# Designing a nanobody against a Frigidibacter DUF982 protein

The target was a DUF982 domain-containing protein from Frigidibacter.

Target sequence: MADWIKAVRLADDHGGRGILSVRGPVQAEVLMSSDRWPGVEGQKMSEARRLNLFAITGLVADEVARNAFVAAAREGGLRIIES

Starting nanobody, numbered sequentially: QVQLVESGGGLVQAGASLRLSCAASGSISGRRILMLGWYRQAPGKQRELVAAIPTSGDYTNYADSVKGRFTISRDRAKNMVYLQMNSLKPEDTAVYYCNFLLRGPDTLSNSWGQGTQVTVSS

Predicted starting complex, target first:
Amino acid sequence: MADWIKAVRLADDHGGRGILSVRGPVQAEVLMSSDRWPGVEGQKMSEARRLNLFAITGLVADEVARNAFVAAAREGGLRIIES
Amino acid sequence: QVQLVESGGGLVQAGASLRLSCAASGSISGRRILMLGWYRQAPGKQRELVAAIPTSGDYTNYADSVKGRFTISRDRAKNMVYLQMNSLKPEDTAVYYCNFLLRGPDTLSNSWGQGTQVTVSS
Repeated sequence: MADWIKAVRLADDHGGRGILSVRGPVQAEVLMSSDRWPGVEGQKMSEARRLNLFAITGLVADEVARNAFVAAAREGGLRIIES
Repeated sequence: QVQLVESGGGLVQAGASLRLSCAASGSISGRRILMLGWYRQAPGKQRELVAAIPTSGDYTNYADSVKGRFTISRDRAKNMVYLQMNSLKPEDTAVYYCNFLLRGPDTLSNSWGQGTQVTVSS
């Protein structure tokens, strides 16, 4: 399992669920595919899921997958917390 | 417990073709297949991805060394995956492994086959 050098920390300002910390592509896919994903589905989420799956295989660089996940979170209305 | 069985390997001359198949048996109960793939491992090297296809789209990805020569495909109804290998080179000699990436409630898990030997002689 490849972890990102810098985790992605997310705030869901409406959900009252506090801060989510996502450390790599496995956690990202589990979160994005859960029924409790607080973001809104869109084209950035679809791209992030594709790239994170390929990062798990080693064909996509881990930081490419991280950047795609950040874009998906922003598309879904989540706020990125600088870590 | 899901079990994966590869077939189609063998000894061939450079320039030949082979088609690998991967059959699943057993149960994936409560999980979803997210991605189907082929990996290979040559002696003294790390296992590397050859080709992968997610179940949620038509996007495929290939290692640079096989692009244009290898084609991954799948049978959606049977959750089978195939690897058509054309223009084989001695450098393609390896054990080829089928892989299913599964989504459970809280994590992802891999299922691996036992591998099938592909040997390409010059």

All structures and binding effects described here were predicted by computation, not measured in experiments.

## The CDR loops and the target's helices

Trial 1 combined P54L and S56R in CDR2 with L108V in CDR3. The binder's P54 had touched target F54, S56 had no lasting contact, and L108 lay against target V26, E29 and V30. Predicted affinity increased, making this variant the incumbent. L54 reached target R50, L53 and F54, while R56 formed a salt bridge with target E41 and lay against R49, despite their shared charge. V108 retained only target V26. The broader CDR2 contacts probably helped, though no replacement was tested alone.

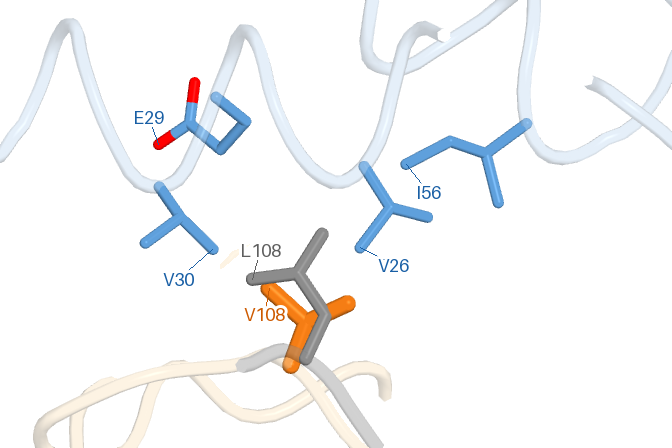
Binder L108V near target V26, E29, V30 and I56, with the old side chain gray, the new one orange and target residues blue. In every panel, a dashed line is a polar contact in that particular model; the text counts only contacts that most of the models share.

Trial 2 introduced L34Y, N61F and L101E. The binder's L34 had rested on target L53, N61 met target F54 and L59, and L101 grazed target L53 and I56. The variant scored far below the incumbent and could not be placed reliably. Bulkier rings or a charge beside hydrophobic residues may have disrupted the fit.

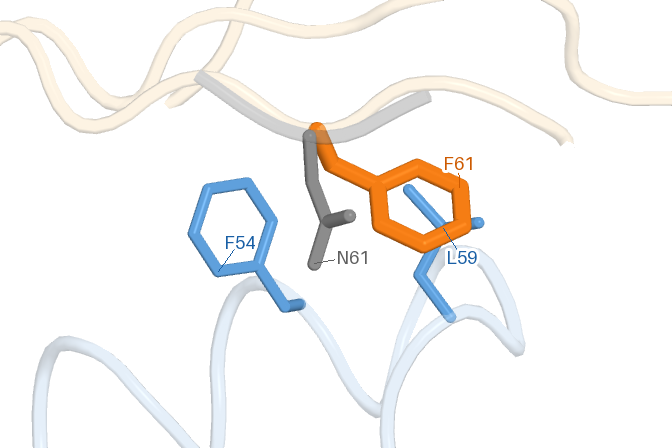
Binder N61F, overlaid on the earlier pose, beside target F54 and L59.

Trial 3 paired L54V with R103L. The binder's L54 had spanned target R50, L53 and F54, while R103 lay against target V30 and hydrogen-bonded to its backbone and to S33. Predicted affinity decreased. The shorter valine no longer reached target R50, and L103 touched V30 without hydrogen bonding, which leucine's side chain cannot do. Either loss could have been responsible.

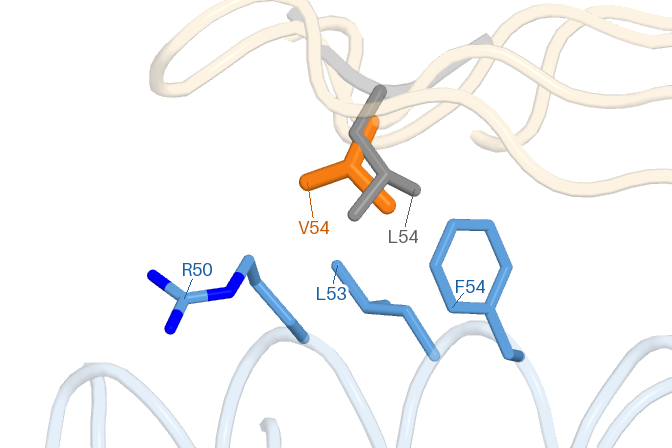
Binder L54V beside target R50, L53 and F54.

Trial 4 tried L34G, N61S and L101Y, altering the binder residues that met target L53, F54 and L59, and lightly I56. The result was far inferior by the score, with no dependable binding geometry. Removing leucine's hydrophobic surface at 34 or crowding position 101 might have hurt, but the effects could not be separated.

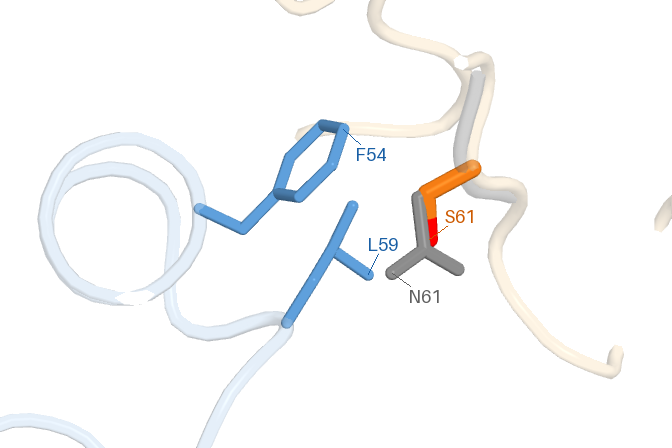
Binder N61S, overlaid on the earlier pose, beside target F54 and L59.

## Around target F54 and T57

Trial 5 made the single replacement N61D, where the binder's asparagine had touched target F54 and L59. It scored above the incumbent and took its place. D61 kept target F54 and exchanged L59 for a salt bridge with R50. Binder Y39 gained a hydrogen bond to target T57 as M35 and L49 left that residue, and binder R32 moved away from target R49. The more favorable electrostatics plausibly explained the gain.

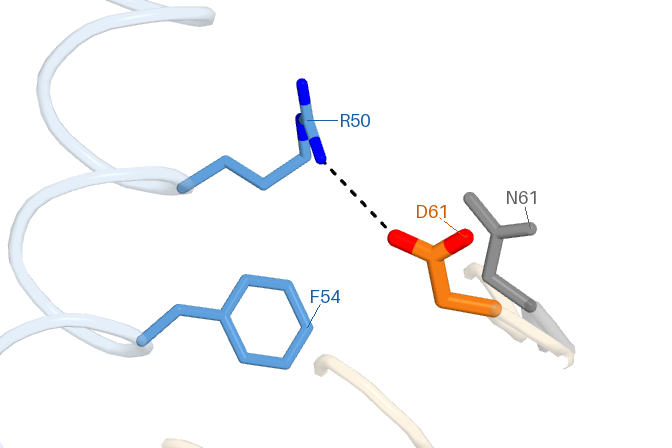
Binder N61D near target R50 and F54, with the old binder overlaid on the new pose.

Trial 6 combined M35I with the reversal D61N. The binder's M35 had contacted target L53 and F54, and D61 had paired with target R50 and touched F54. Predicted affinity increased again, and both replacements were carried forward. In a shifted pose, I35 met target L53 and T57, N61 returned to F54 and L59, and binder Y59 gained R50 and F54, while Y39 lost its hydrogen bond. The new incumbent differed from the trial 1 design only by M35I, which pointed to isoleucine, perhaps because it is more rigid than methionine.

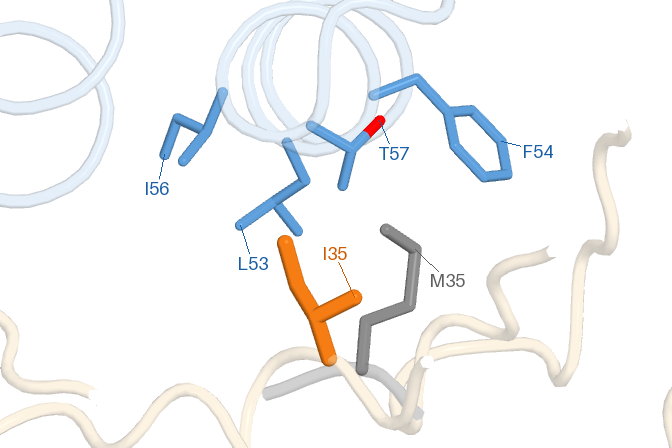
Binder M35I among target L53, F54, I56 and T57.

## CDR1 near target R49, CDR3 near target V30

Trial 7 placed lysines in CDR1 through R32K and L34K. The binder's R32 had sat near the similarly charged target R49, and L34 against target L53. The variant was inferior by the score. K32 made no persistent contact, but K34 now approached target R49. A hydrophobic contact had apparently been lost while the repulsion merely moved.

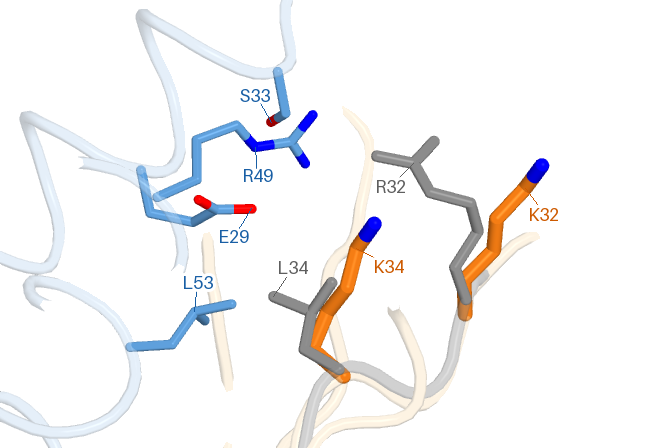
Binder R32K and L34K near target E29, S33, R49 and L53.

Trial 8 tested R103Q and D106S. The binder's R103 had hydrogen-bonded to target S33 and the V30 backbone, while D106 only brushed V30. This design scored below the incumbent. Q103 touched target V30 without either bond, S106 had no regular partner, and the pose shifted, separating binder L34 from target L53 and I35 from T57. Together with trial 3, this suggested that arginine's reach and hydrogen-bond donors mattered.

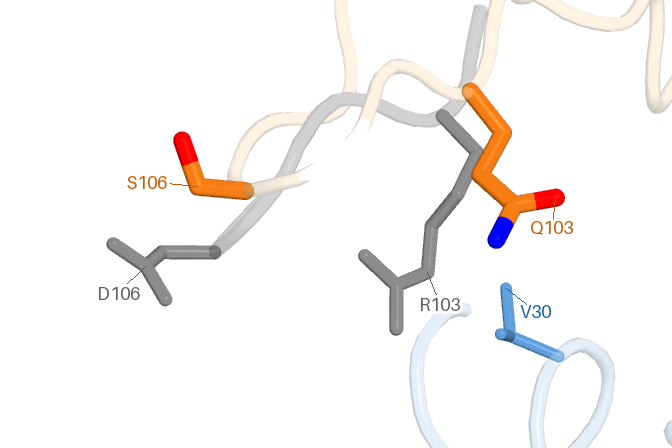
Binder R103Q and D106S near target V30, with the old binder overlaid on the new pose.

## CDR2 and its neighbors along target R49 to L59

Trial 9 brought together A52L, R56Q and T60F. The binder's A52 had rested on target F54, T60 skimmed it, and R56 paired with target E41 while lying along R49 and L53. Predicted affinity decreased sharply. L52 met target T57 and L59 instead, Q56 and F60 made no stable contacts, and binder N61 lost target F54. Crowding at 52 and the missing salt bridge were both plausible causes.

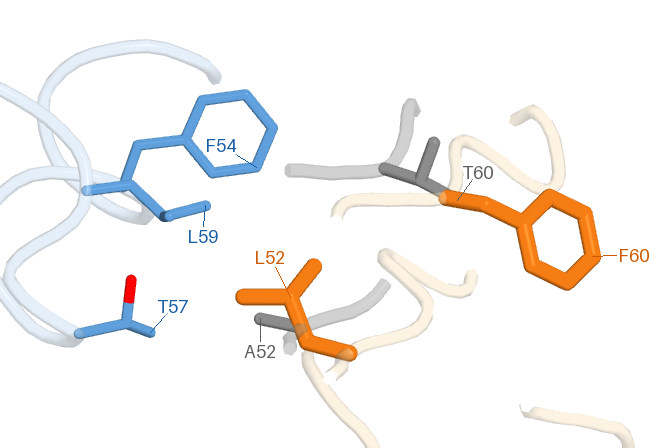
Binder A52L and T60F near target F54, T57 and L59.

Trial 10 made Y59S, removing a binder ring that lay against target R50 and F54. The variant scored about level with the incumbent, which was retained. Serine still touched both residues, so the ring seemed to contribute little.

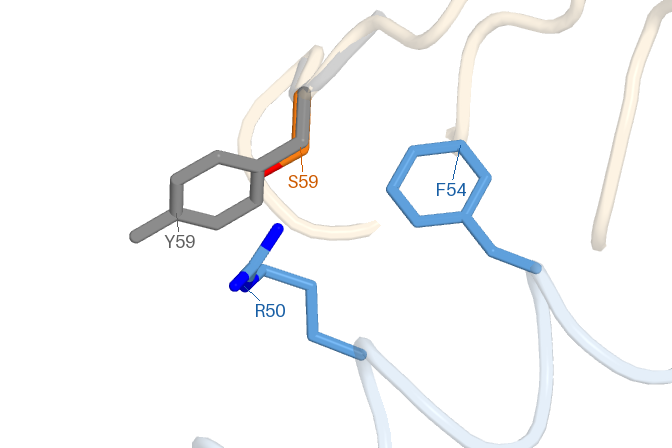
Binder Y59S beside target R50 and F54.

Trial 11 repeated R32K and L34K and added G57D. The binder's R32 had been near target R49, L34 touched target L53, and G57 had no consistent partner. The design was far inferior by the score. K34 formed a salt bridge with target E29, though still near R49, and D57 formed one with R50, but binder R103 lost its bond to the target V30 backbone. The drop exceeded that of trial 7, implicating G57D, possibly because the loop needed glycine's flexibility. New salt bridges did not ensure a better prediction.

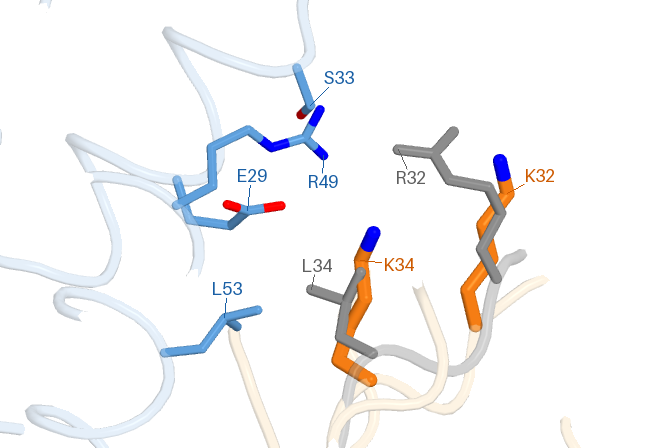
Binder R32K and L34K with target E29, S33, R49 and L53.

Trial 12 tested L54I alone, where the binder's leucine contacted target R50, L53 and F54. Predicted affinity decreased greatly. Isoleucine touched the same residues, so the contacts offered no explanation. Side-chain shape may have mattered, although the similarly branched valine had cost less in trial 3, alongside another replacement.

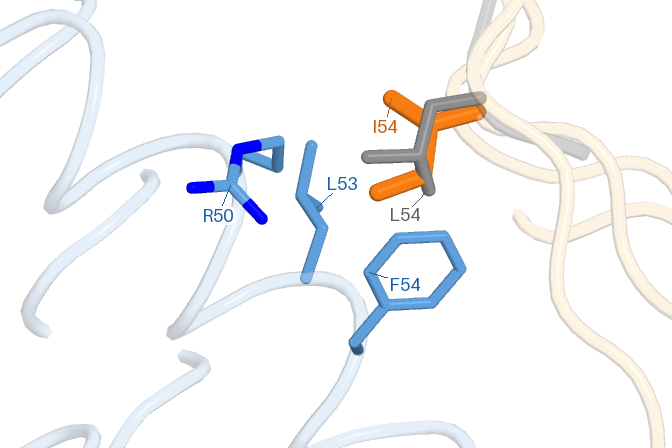
Binder L54I beside target R50, L53 and F54.

Trial 13 introduced Y59V at the binder tyrosine adjoining target R50 and F54. It scored below the incumbent, although valine kept both contacts. Since serine had been tolerated, lost bulk was an unlikely cause. Valine's branching near the backbone, or its lack of a hydroxyl, may have suited the site poorly.

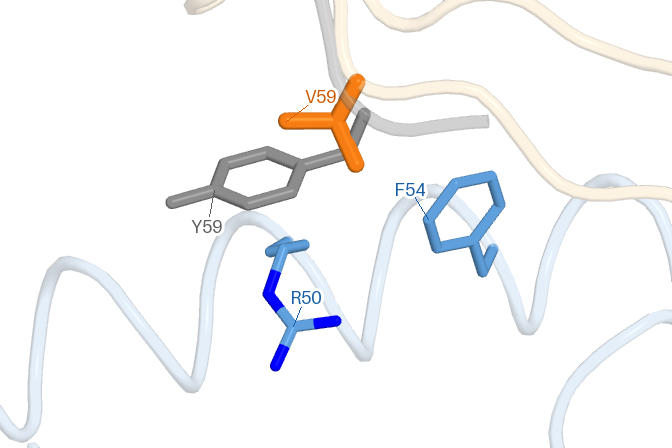
Binder Y59V beside target R50 and F54.

Trial 14 combined L54I with R103Y. The binder's L54 had covered target R50, L53 and F54, and R103 had hydrogen-bonded to target V30 and S33. The pair scored far below the incumbent, and its placement was uncertain. L54I had already been very costly alone, so little could be learned about the tyrosine.

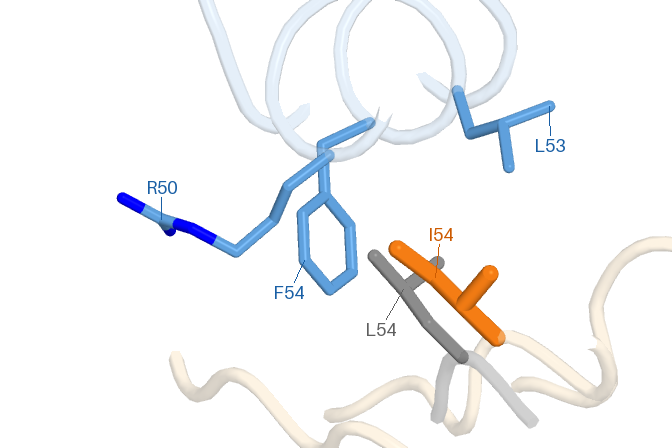
Binder L54I, from the double replacement, near target R50, L53 and F54.

Trial 15 enlarged the binder alanine facing target F54 through A52F. Predicted affinity decreased steeply, and no trustworthy pose emerged. A phenyl ring probably could not fit where a methyl group already reached the target.

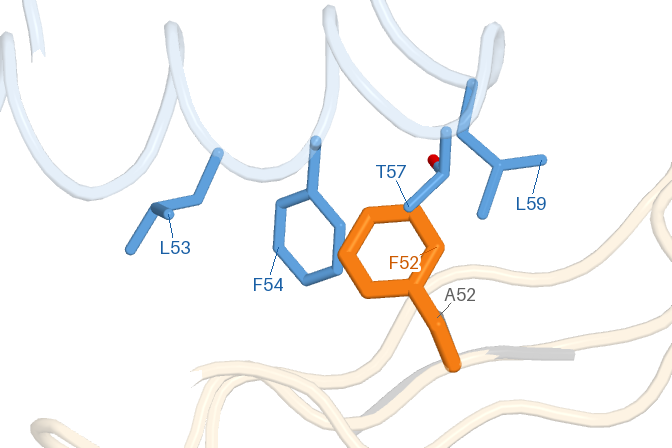
Binder A52F, overlaid on the earlier pose, among target L53, F54, T57 and L59.

Trial 16 applied L54F to the binder leucine lying against target R50, L53 and F54. The variant was far inferior by the score. The new ring kept those partners, but binder Y59 lost target R50 and F54, and binder N61 lost target F54. The larger side chain may have held its neighbors away from the helix.

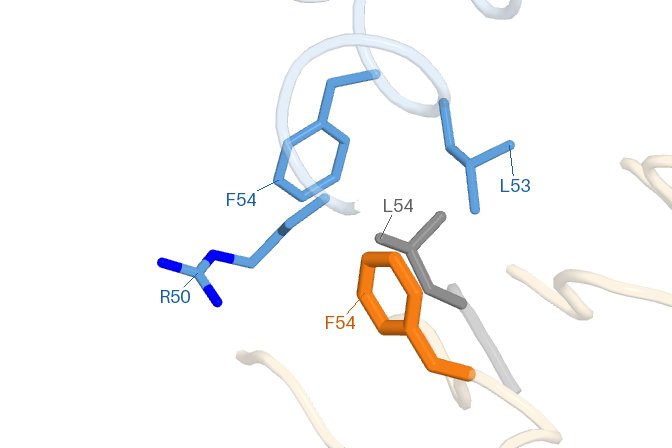
Binder L54F beside target R50, L53 and F54.

Trial 17 paired A52L with T60I. The binder's A52 had contacted target F54, which T60 touched only lightly. The design scored far below the incumbent. L52 still met target F54, but I60 had no lasting contact, binder L49 lost target T57, and binder N61 lost target F54. Those last losses also appeared in trial 9, suggesting that leucine at 52 wedged the surfaces apart.

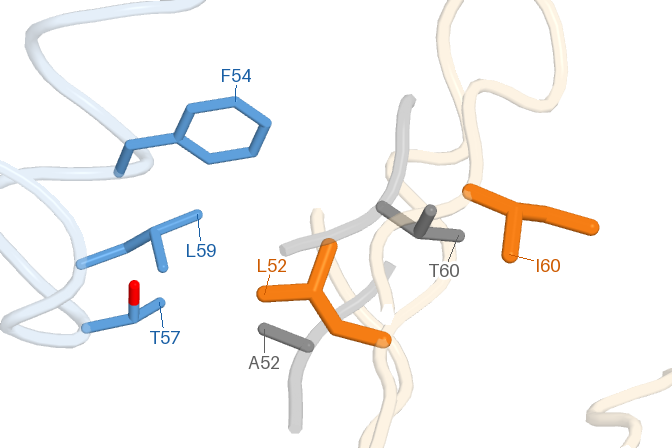
Binder A52L and T60I near target F54, T57 and L59.

## The interface as a whole

The best design came from trial 6 and differed from the start by M35I, P54L, S56R and L108V. It scored far above the starting nanobody, and its interface was predicted with moderate confidence.

Final sequence: QVQLVESGGGLVQAGASLRLSCAASGSISGRRILILGWYRQAPGKQRELVAAILTRGDYTNYADSVKGRFTISRDRAKNMVYLQMNSLKPEDTAVYYCNFLLRGPDTVSNSWGQGTQVTVSS

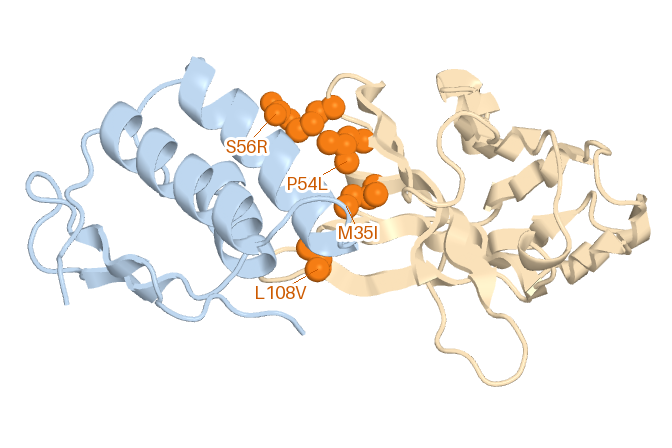
The final complex, with the target pale blue, the binder pale orange and side chains differing from the start as orange spheres.

The predictions favored closely fitted aliphatic side chains over the target's L53, F54 and T57: leucine at binder position 54, isoleucine at 35 and a small alanine at 52. Binder L34, L49 and L101 extended this hydrophobic surface, though none was varied alone. At the edges, the favored design used R56 to pair with target E41 and R103 to hydrogen-bond with target V30 and S33. Position 61 accommodated asparagine or aspartate, and 59 accepted tyrosine or serine.

The predictions disfavored bulk at binder position 52, isoleucine or phenylalanine at 54, and valine at 59. They also argued against the CDR1 lysine pair near target R49, the accompanying aspartate at 57, and variants that gave up the hydrogen bonds of R103.